# Mutating a minibinder along a strand of an archaeal SRPBCC protein

The starting design is a 63-residue minibinder that lays its second strand alongside a strand of its target, an SRPBCC family protein from Archaea. All structures and binding effects described here are computed predictions, not measurements.

Target sequence: MQDPNPLPWGAQDRFQAHFVVQQEIGNDTESWRLRRVARTRLKTTGHFGSKKIIGVTWEGGKLAEDLNADSSLNEMIASQSVNDATIFVDPTDNGIRIYGKWKNSYDFGITKELFDIYNNIAGYIKKIN

Starting binder sequence: EEEEEEEIEVSVELEPGVTLTFDFKLKGSKIKKVHAHLDEEKNRITVTIKNGKKEKEFTIFLQ

Modelled complex:
């Protein structure tokens, strides 16, 4: 079977909420970009259908170092589902994106908790040099 | 790009230089337009989804 999404609702519509942070690009564009790359690394326990996050760290540049130092933020992330705790930060031509996995539900949006997490990350992005 | 898949993107400026964006990948969906705005008075984001003549509204509370 070559159809990776056989279920009608799962294959049809997907949504994602993300933040974009505008920031003036510095003189060393490659270094500027590398410092602002970050993604979560999740340590989990349990098995199928009942996985629980027991640790959150960040991989990347300077931004990831700063985020690793914020235990309160990382505890907030650990309280999310595995999908919502999977967070990426990438510089793009249109700004610095904070985003996660695509969702397959029309009951879309961003929870207040996830919004607060993204907003905190945006604050770190604004401070990094 | 695939002819069956359509992407729609809507954005709300939360503050200068920080934008919340909603992305939709639609395949066979009746959703045609999405609009979002920040209601600062009530501290919420309203997202409106339109299917031709019908529309639905969702609220994201920031408080």
């Amino acid at each position: 079977m070559q159809d990776p999404n056989p279920l009608p609702w799962g294959a049809q519509d997907r949504f994602q909420a993300h933040f974009v942070v505008q920031q003036e690009i510095g003189n060393d564009t490659e270094s500027w970009r590398l410092r602002r790359v970050a993604r979560t690394r999740l340590k989990t326990t349990g098995h199928f259908g009942s996985k629980k996050i027991i640790g959150v760290t960040w991989e990347g540049g300077k931004l990831a170092e700063d985020l690793n130092a914020d235990s309160s933020l990382n505890e907030m992330i650990a309280s999310q589902s595995v999908n919502d705790a999977t967070i990426f930060v990438d510089p793009t031509d249109n700004g610095i994106r904070i985003y996660g996995k695509w969702k397959n539900s029309y009951d879309f949006g961003i929870t207040k908790e996830l919004f607060d997490i993204y907003n905190n990350i945006a604050g770190y992005i604004k401070k990094i040099n | 790009e695939e002819e069956e898949e359509e992407e729609i993107e809507v954005s709300v400026e939360l503050e200068p230089g920080v934008t919340l964006t909603f992305d939709f990948k639609l395949k066979g969906s009746k959703i045609k337009k999405v609009h979002a705005h920040l209601d600062e008075e009530k501290n919420r984001i309203t997202v409106t989804i339109k299917n031709g003549k019908k529309e639905k509204e969702f609220t994201i509370f920031l408080q």

Binder residues T19, T21, D23 and K25 make backbone hydrogen bonds with target V20, H18, Q16 and R14, an antiparallel pairing. Between them, binder L20, F22 and F24 face a hydrophobic surface that includes target F15, A17, F19, F108 and F115. Binder L14 and residues from the last two strands cover more of that surface, and binder E15 forms a salt bridge with target K126.

Each candidate is built on the best design so far, the incumbent, and compared with it.

## L20→M

L20→M likely makes the binder tighter than the starting design. The leucine, in the middle of the paired strand, rests against target F19 and F115. Methionine keeps both and also reaches target I110, so its longer, flexible chain seems to fit the pocket better. Other contacts adjust too: binder F22 gains target F15, while binder I49 and F58 leave target F108. This candidate becomes the incumbent.

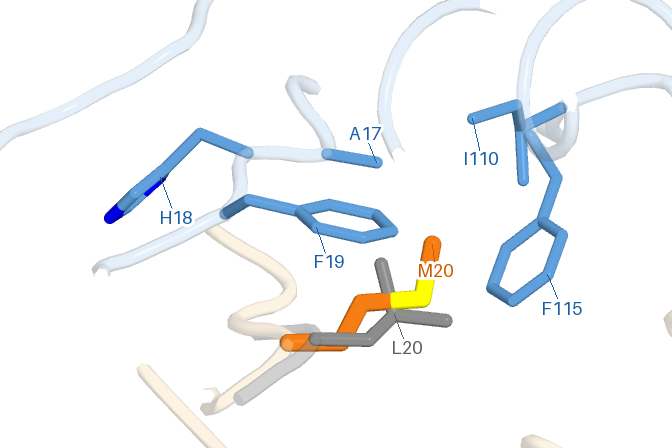
Binder L20→M, with the old side chain in gray, the new one in orange and target A17, H18, F19, I110 and F115 in blue. Each close-up shows one of several predicted models, with close polar atoms joined by dashes; the text follows the consensus of the predictions, so the two can differ.

## L14→F

L14→F is predicted to destabilize binding. On the first strand, phenylalanine meets the same target residues as leucine, F19 and F115, while binder I49 and N51 lose target P8. The ring finds no new partner and may simply fit less comfortably, so leucine stays.

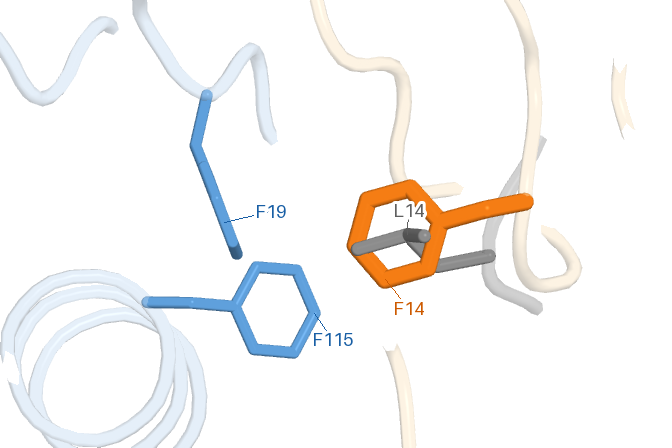
Binder L14→F beside target F19 and F115.

## F24→Q

For F24→Q, the computed call is binding much weaker than the incumbent's. The phenylalanine lies against target F15 and F108, whereas the glutamine variant cannot be placed reliably on the target, leaving no new contacts to read. Presumably a polar amide is a poor substitute for a nonpolar ring among aromatics.

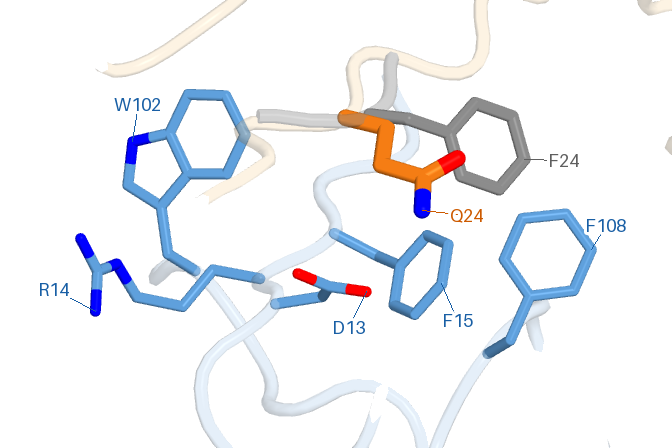
Binder F24→Q with target D13, R14, F15, W102 and F108.

## V18→T and K25→E

Against V18→T with K25→E, the incumbent has a large predicted advantage. At the start of the paired strand, threonine keeps the valine's contact with target F19 but loses target K126. Glutamate retains the lysine's backbone pairing and its contact with target W102, and adds a salt bridge to target R14. However, the binder shifts on the target, and the hydrogen bond from binder S29 to target D13 disappears. The salt bridge evidently does not compensate, though this pair cannot tell us which mutation is responsible.

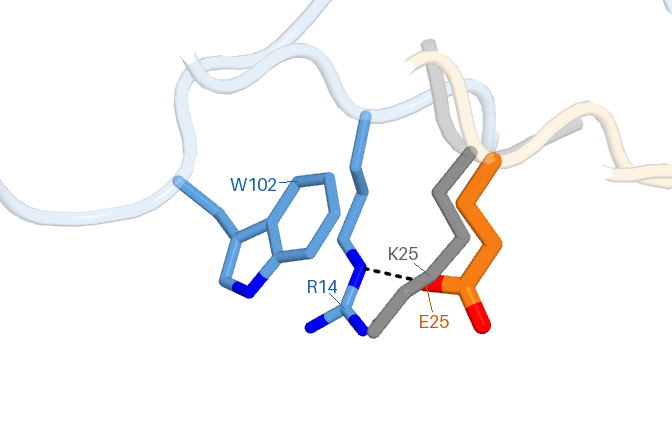
Binder K25→E beside target R14 and W102.

## T21→V and F24→M

When T21→V and F24→M enter the incumbent, modelled binding weakens. Valine reproduces the threonine's backbone bond and side-chain contact with target H18. Methionine holds target F15 but gives up target F108, which binder F58 picks up, and binder M20 loses target I110. The missing ring is the more visible suspect, but the two mutations are not separated here.

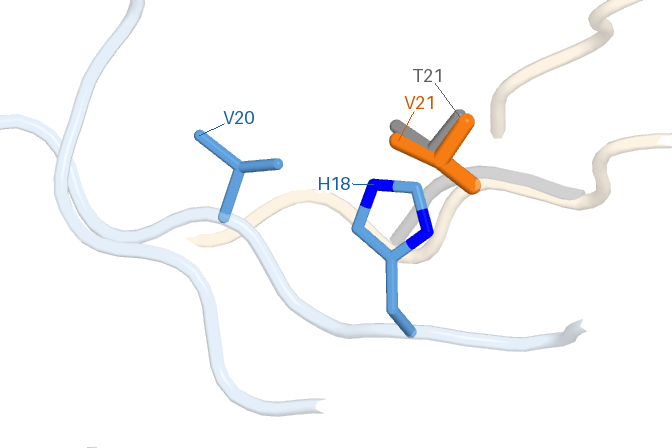
Binder T21→V near target H18 and V20.

## M20→F

M20→F probably gives a looser binder. Phenylalanine keeps target F19, I110 and F115 and adds target A17, but farther away binder I31 loses target W9 and binder F58 loses target F15. A rigid ring may fill this pocket at the expense of the fit elsewhere. M20 stays.

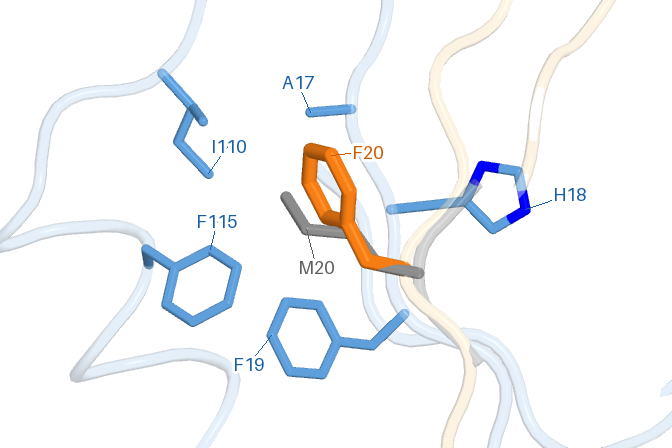
Binder M20→F among target A17, H18, F19, I110 and F115.

## I45→Y and Q63→M

Together, I45→Y and Q63→M are expected to destabilize binding. Position 45, on the fourth strand, has no lasting target contact with either side chain. At the C-terminus, glutamine only grazes target K112, and methionine grazes that residue and target F115. Meanwhile binder V18 loses target F19 and binder M20 loses target I110. Any effect seems indirect, since the mutated residues' own contacts explain little.

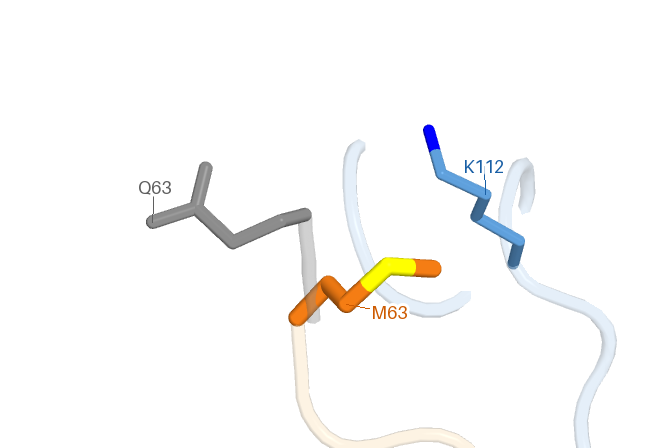
Binder Q63→M near target K112.

## F24→V

The prediction for F24→V is sharply weakened binding. Valine is hydrophobic and well suited to a strand, but it reaches only target F15, where phenylalanine also reaches target F108. Binder F58 trades target F15 for F108 without rescuing the result. Hydrophobicity alone appears insufficient at position 24, and size and shape seem to matter too.

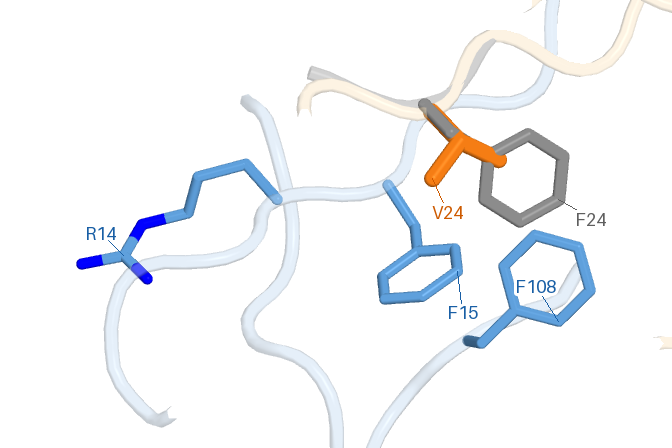
Binder F24→V with target R14, F15 and F108.

## E55→D and F58→L

Comparing E55→D plus F58→L with the incumbent, predicted binding favors the incumbent. Both sit on the fifth strand. The glutamate only brushes target P8, and aspartate has no persistent partner. The phenylalanine lies against target F15 and G109, whereas leucine makes just glancing contact with target W9 and F108. That lost packing is the likelier cause, although it is not tested alone.

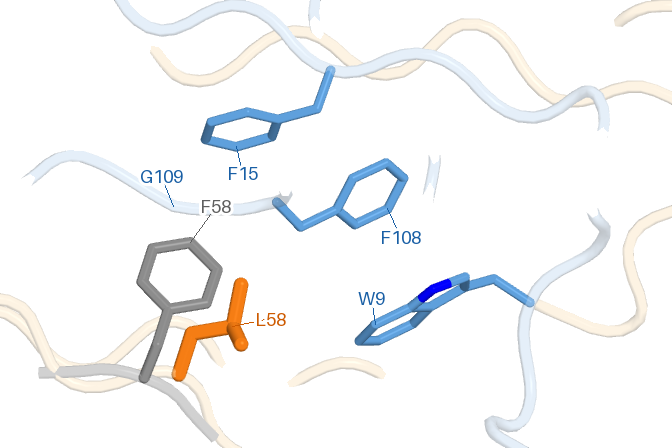
Binder F58→L with target W9, F15, F108 and G109.

## E15→I

Introducing E15→I weakens computed binding greatly. The glutamate, on the first strand, forms a salt bridge with K126 on a target helix. Isoleucine has no charge to offer and hardly meets the lysine. Distant contacts with target P8 and D13 also go, suggesting that the charge pair helps seat the whole binder.

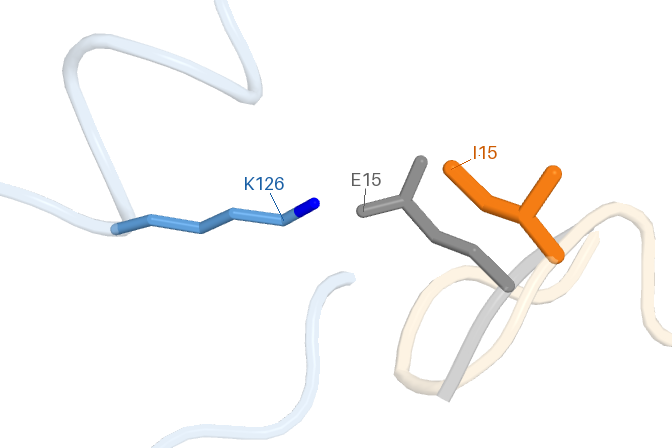
Binder E15→I beside target K126.

## E9→T

E9→T likely leaves the binder neither tighter nor looser. This first-strand glutamate makes only marginal contact with target H18, and threonine makes none that lasts. Unlike binder E15, it has no salt bridge with the target to lose. The mutation is not carried forward.

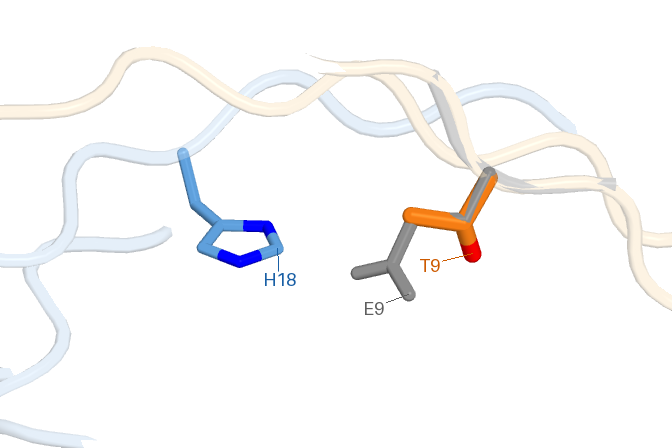
Binder E9→T near target H18.

## V18→T and L62→T

V18→T with L62→T is predicted to stabilize binding. Threonine 18 has the valine's branched shape and stays against target F19, while its hydroxyl allows a hydrogen bond to target K126 in place of simple packing. In the C-terminal loop, threonine 62 keeps the leucine's contact with target F115. Elsewhere, binder I49 gains target F108, and binder N51 and K54 gain target W9, although some contacts, including binder S29 with target D13, are lost.

The new hydrogen bond is an attractive explanation, but it is absent when V18→T accompanies K25→E, so the credit belongs to the pair. Both threonines join M20 in the new incumbent.

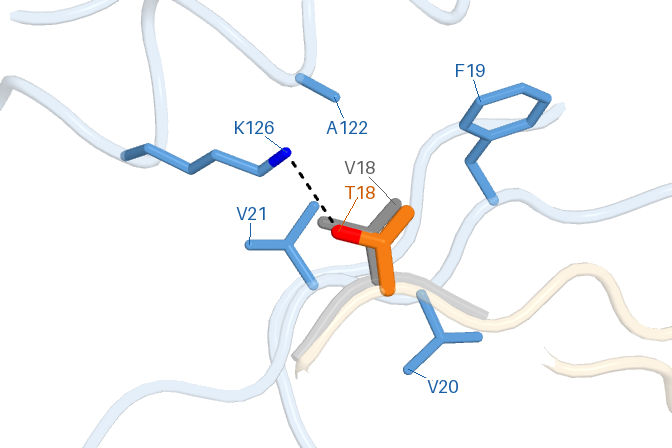
Binder V18→T with target F19, V20, V21, A122 and K126.

## T21→V and F58→W

For T21→V with F58→W, the call is weaker predicted binding. Valine preserves the backbone bond to target H18 and adds side-chain contact there. In this incumbent, binder F58 touches target F15, F108 and G109, but tryptophan loses F15, and binder N51 and K54 leave target W9. The larger ring may fit awkwardly, though the valine could contribute.

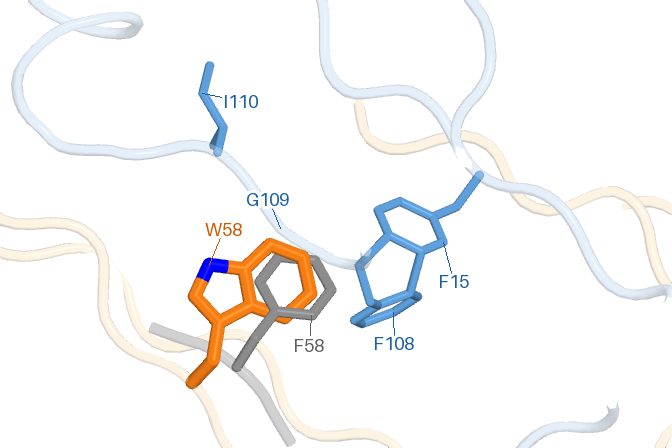
Binder F58→W with target F15, F108, G109 and I110.

## K56→R

K56→R and the incumbent tie in predicted binding. The lysine, on the fifth strand, lies against target W9. Arginine keeps that contact, reaches target F108 and hydrogen-bonds to the backbone of target S105. The contacts do not explain why these additions bring no gain, and lysine is retained.

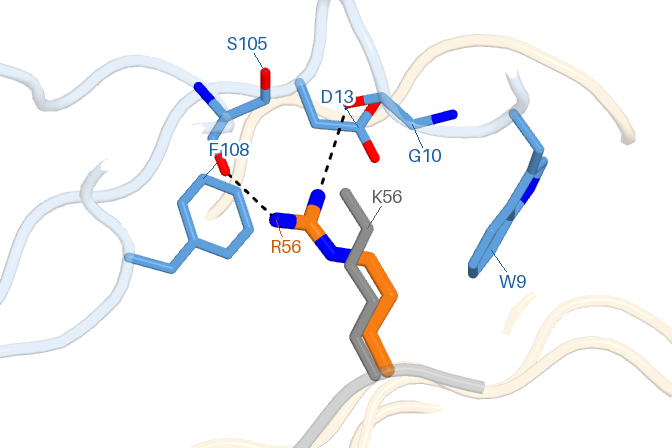
Binder K56→R with target W9, G10, D13, S105 and F108.

## F24→M

When F24→M is introduced alone, modelled binding is greatly weakened. Methionine again keeps target F15 and loses target F108, this time with no other notable contact changes. This isolates the substitution and supports the idea that a flexible chain cannot replace the flat ring spanning both target phenylalanines.

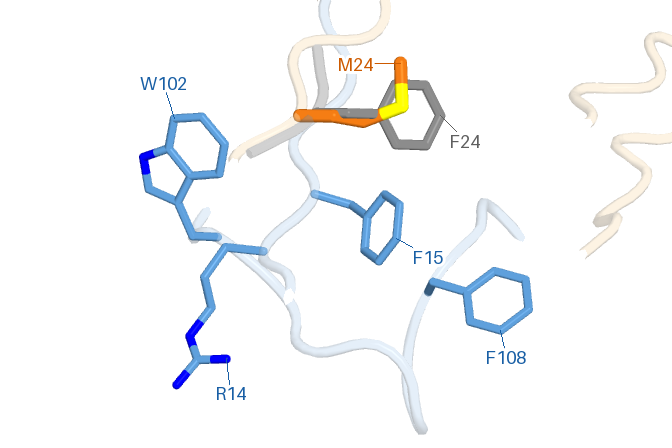
Binder F24→M with target R14, F15, W102 and F108.

## K25→E and F58→W

K25→E with F58→W likely loosens binding. Glutamate again adds a salt bridge to target R14 while keeping the backbone bond and target W102. Tryptophan now holds target F15 and G109 but misses target F108, which binder I49 also loses. Both K25→E candidates form the salt bridge and fare worse, but each carries a second mutation, so the glutamate's own effect is unresolved.

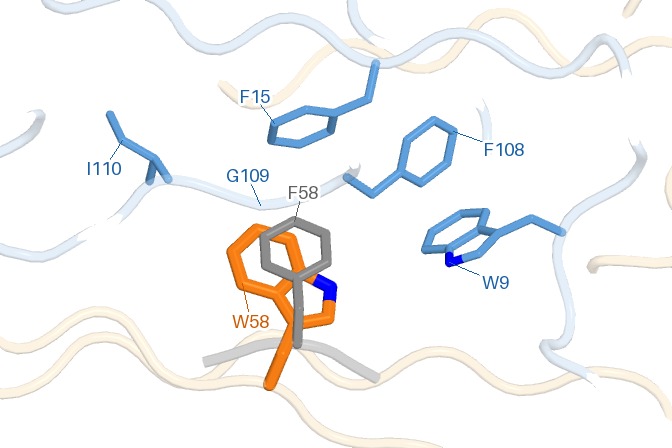
Binder F58→W with target W9, F15, F108, G109 and I110.

## F24→M and F58→W

F24→M with F58→W is computed to be strongly destabilizing for binding. Methionine once more loses target F108. Tryptophan keeps target F15 and F108 and exchanges target G109 for S105, while binder F22 loses target F15. Since F24→M is very costly alone, the lesson seems to be that a bigger ring at 58 cannot stand in for the one missing at 24.

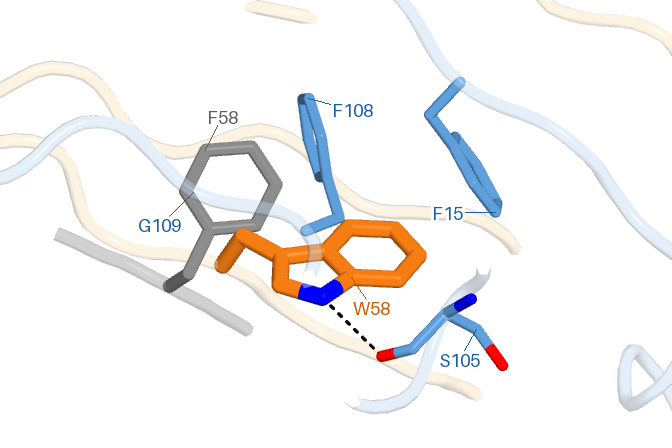
Binder F58→W with target F15, S105, F108 and G109.

## L14→Q and F24→Y

With L14→Q and F24→Y, the expected result is far weaker binding. The original side chains cover target F19 and F115 at position 14, and target F15 and F108 at position 24. The variant yields no trustworthy bound arrangement. Each mutation puts a polar group into a hydrophobic site, an amide in one and a hydroxyl in the other, and either or both could be responsible.

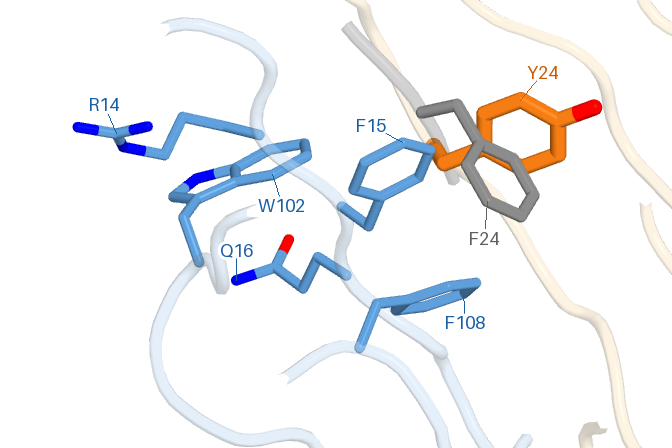
Binder F24→Y with target R14, F15, Q16, W102 and F108.

## F22→W and L26→S

Set against F22→W plus L26→S, the incumbent is far ahead in predicted binding. Both mutations lie on the paired strand. Tryptophan keeps target A17 but loses the phenylalanine's contact with target F15. Serine only skims target D13 and R14, where leucine sits firmly against D13. The binder moves, its K27 releases target Q12 and D13, and its M20 loses target I110. Extra bulk at one site and too little at the other may both disturb the strand.

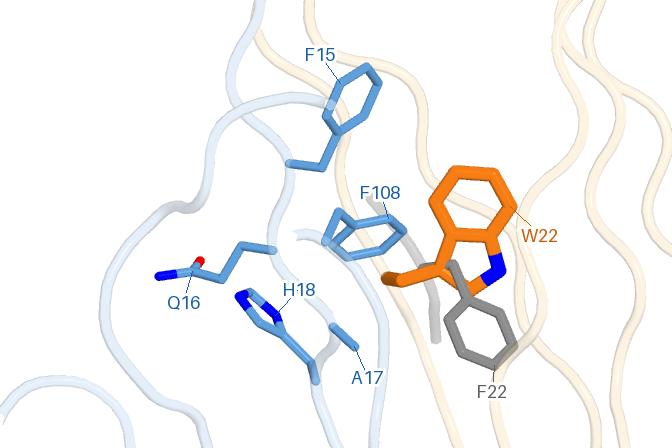
Binder F22→W with target F15, Q16, A17, H18 and F108.

## The final design

The best design carries V18→T, L20→M and L62→T. Its interface is modelled with confidence, and it is predicted to bind much better than the starting design.

Final binder sequence: EEEEEEEIEVSVELEPGTTMTFDFKLKGSKIKKVHAHLDEEKNRITVTIKNGKKEKEFTIFTQ

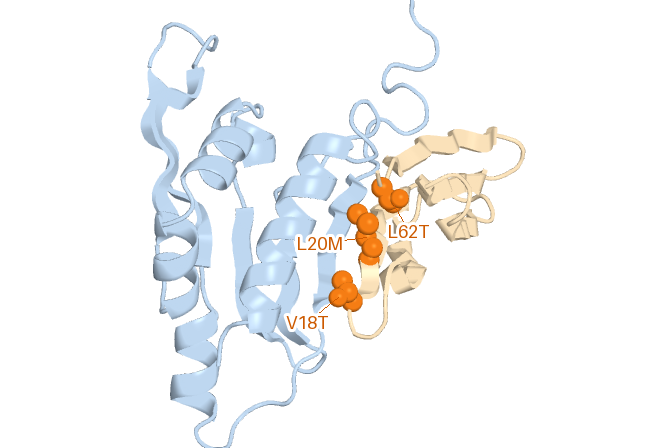
The final complex, with the target in pale blue, the binder in pale orange and the side chains that differ from the start as orange spheres.

## What this target wants

The predictions favor a binder strand paired backbone to backbone with target R14 through V20, with closely fitted hydrophobic side chains beside it. The clearest requirement is phenylalanine at binder position 24, spanning target F15 and F108. At binder position 20, methionine suits the pocket of target F19, I110 and F115 better than leucine or phenylalanine, and at position 14 leucine does better than phenylalanine. Binder F22, L26 and F58 also look worth keeping, though that evidence comes only from paired mutations.

Near target K126, the predictions favor glutamate at binder position 15 for the salt bridge. Threonine at binder position 18 can add a hydrogen bond there, and is favored in combination with threonine at 62. Binder positions 9 and 56 tolerate the substitutions tried.

The changes to avoid are replacing the ring at binder position 24, removing the charge at 15, and probably putting polar groups or bulkier rings into the central hydrophobic patch. An added contact or salt bridge is not enough by itself, because several candidates gain one and are still predicted to bind no better.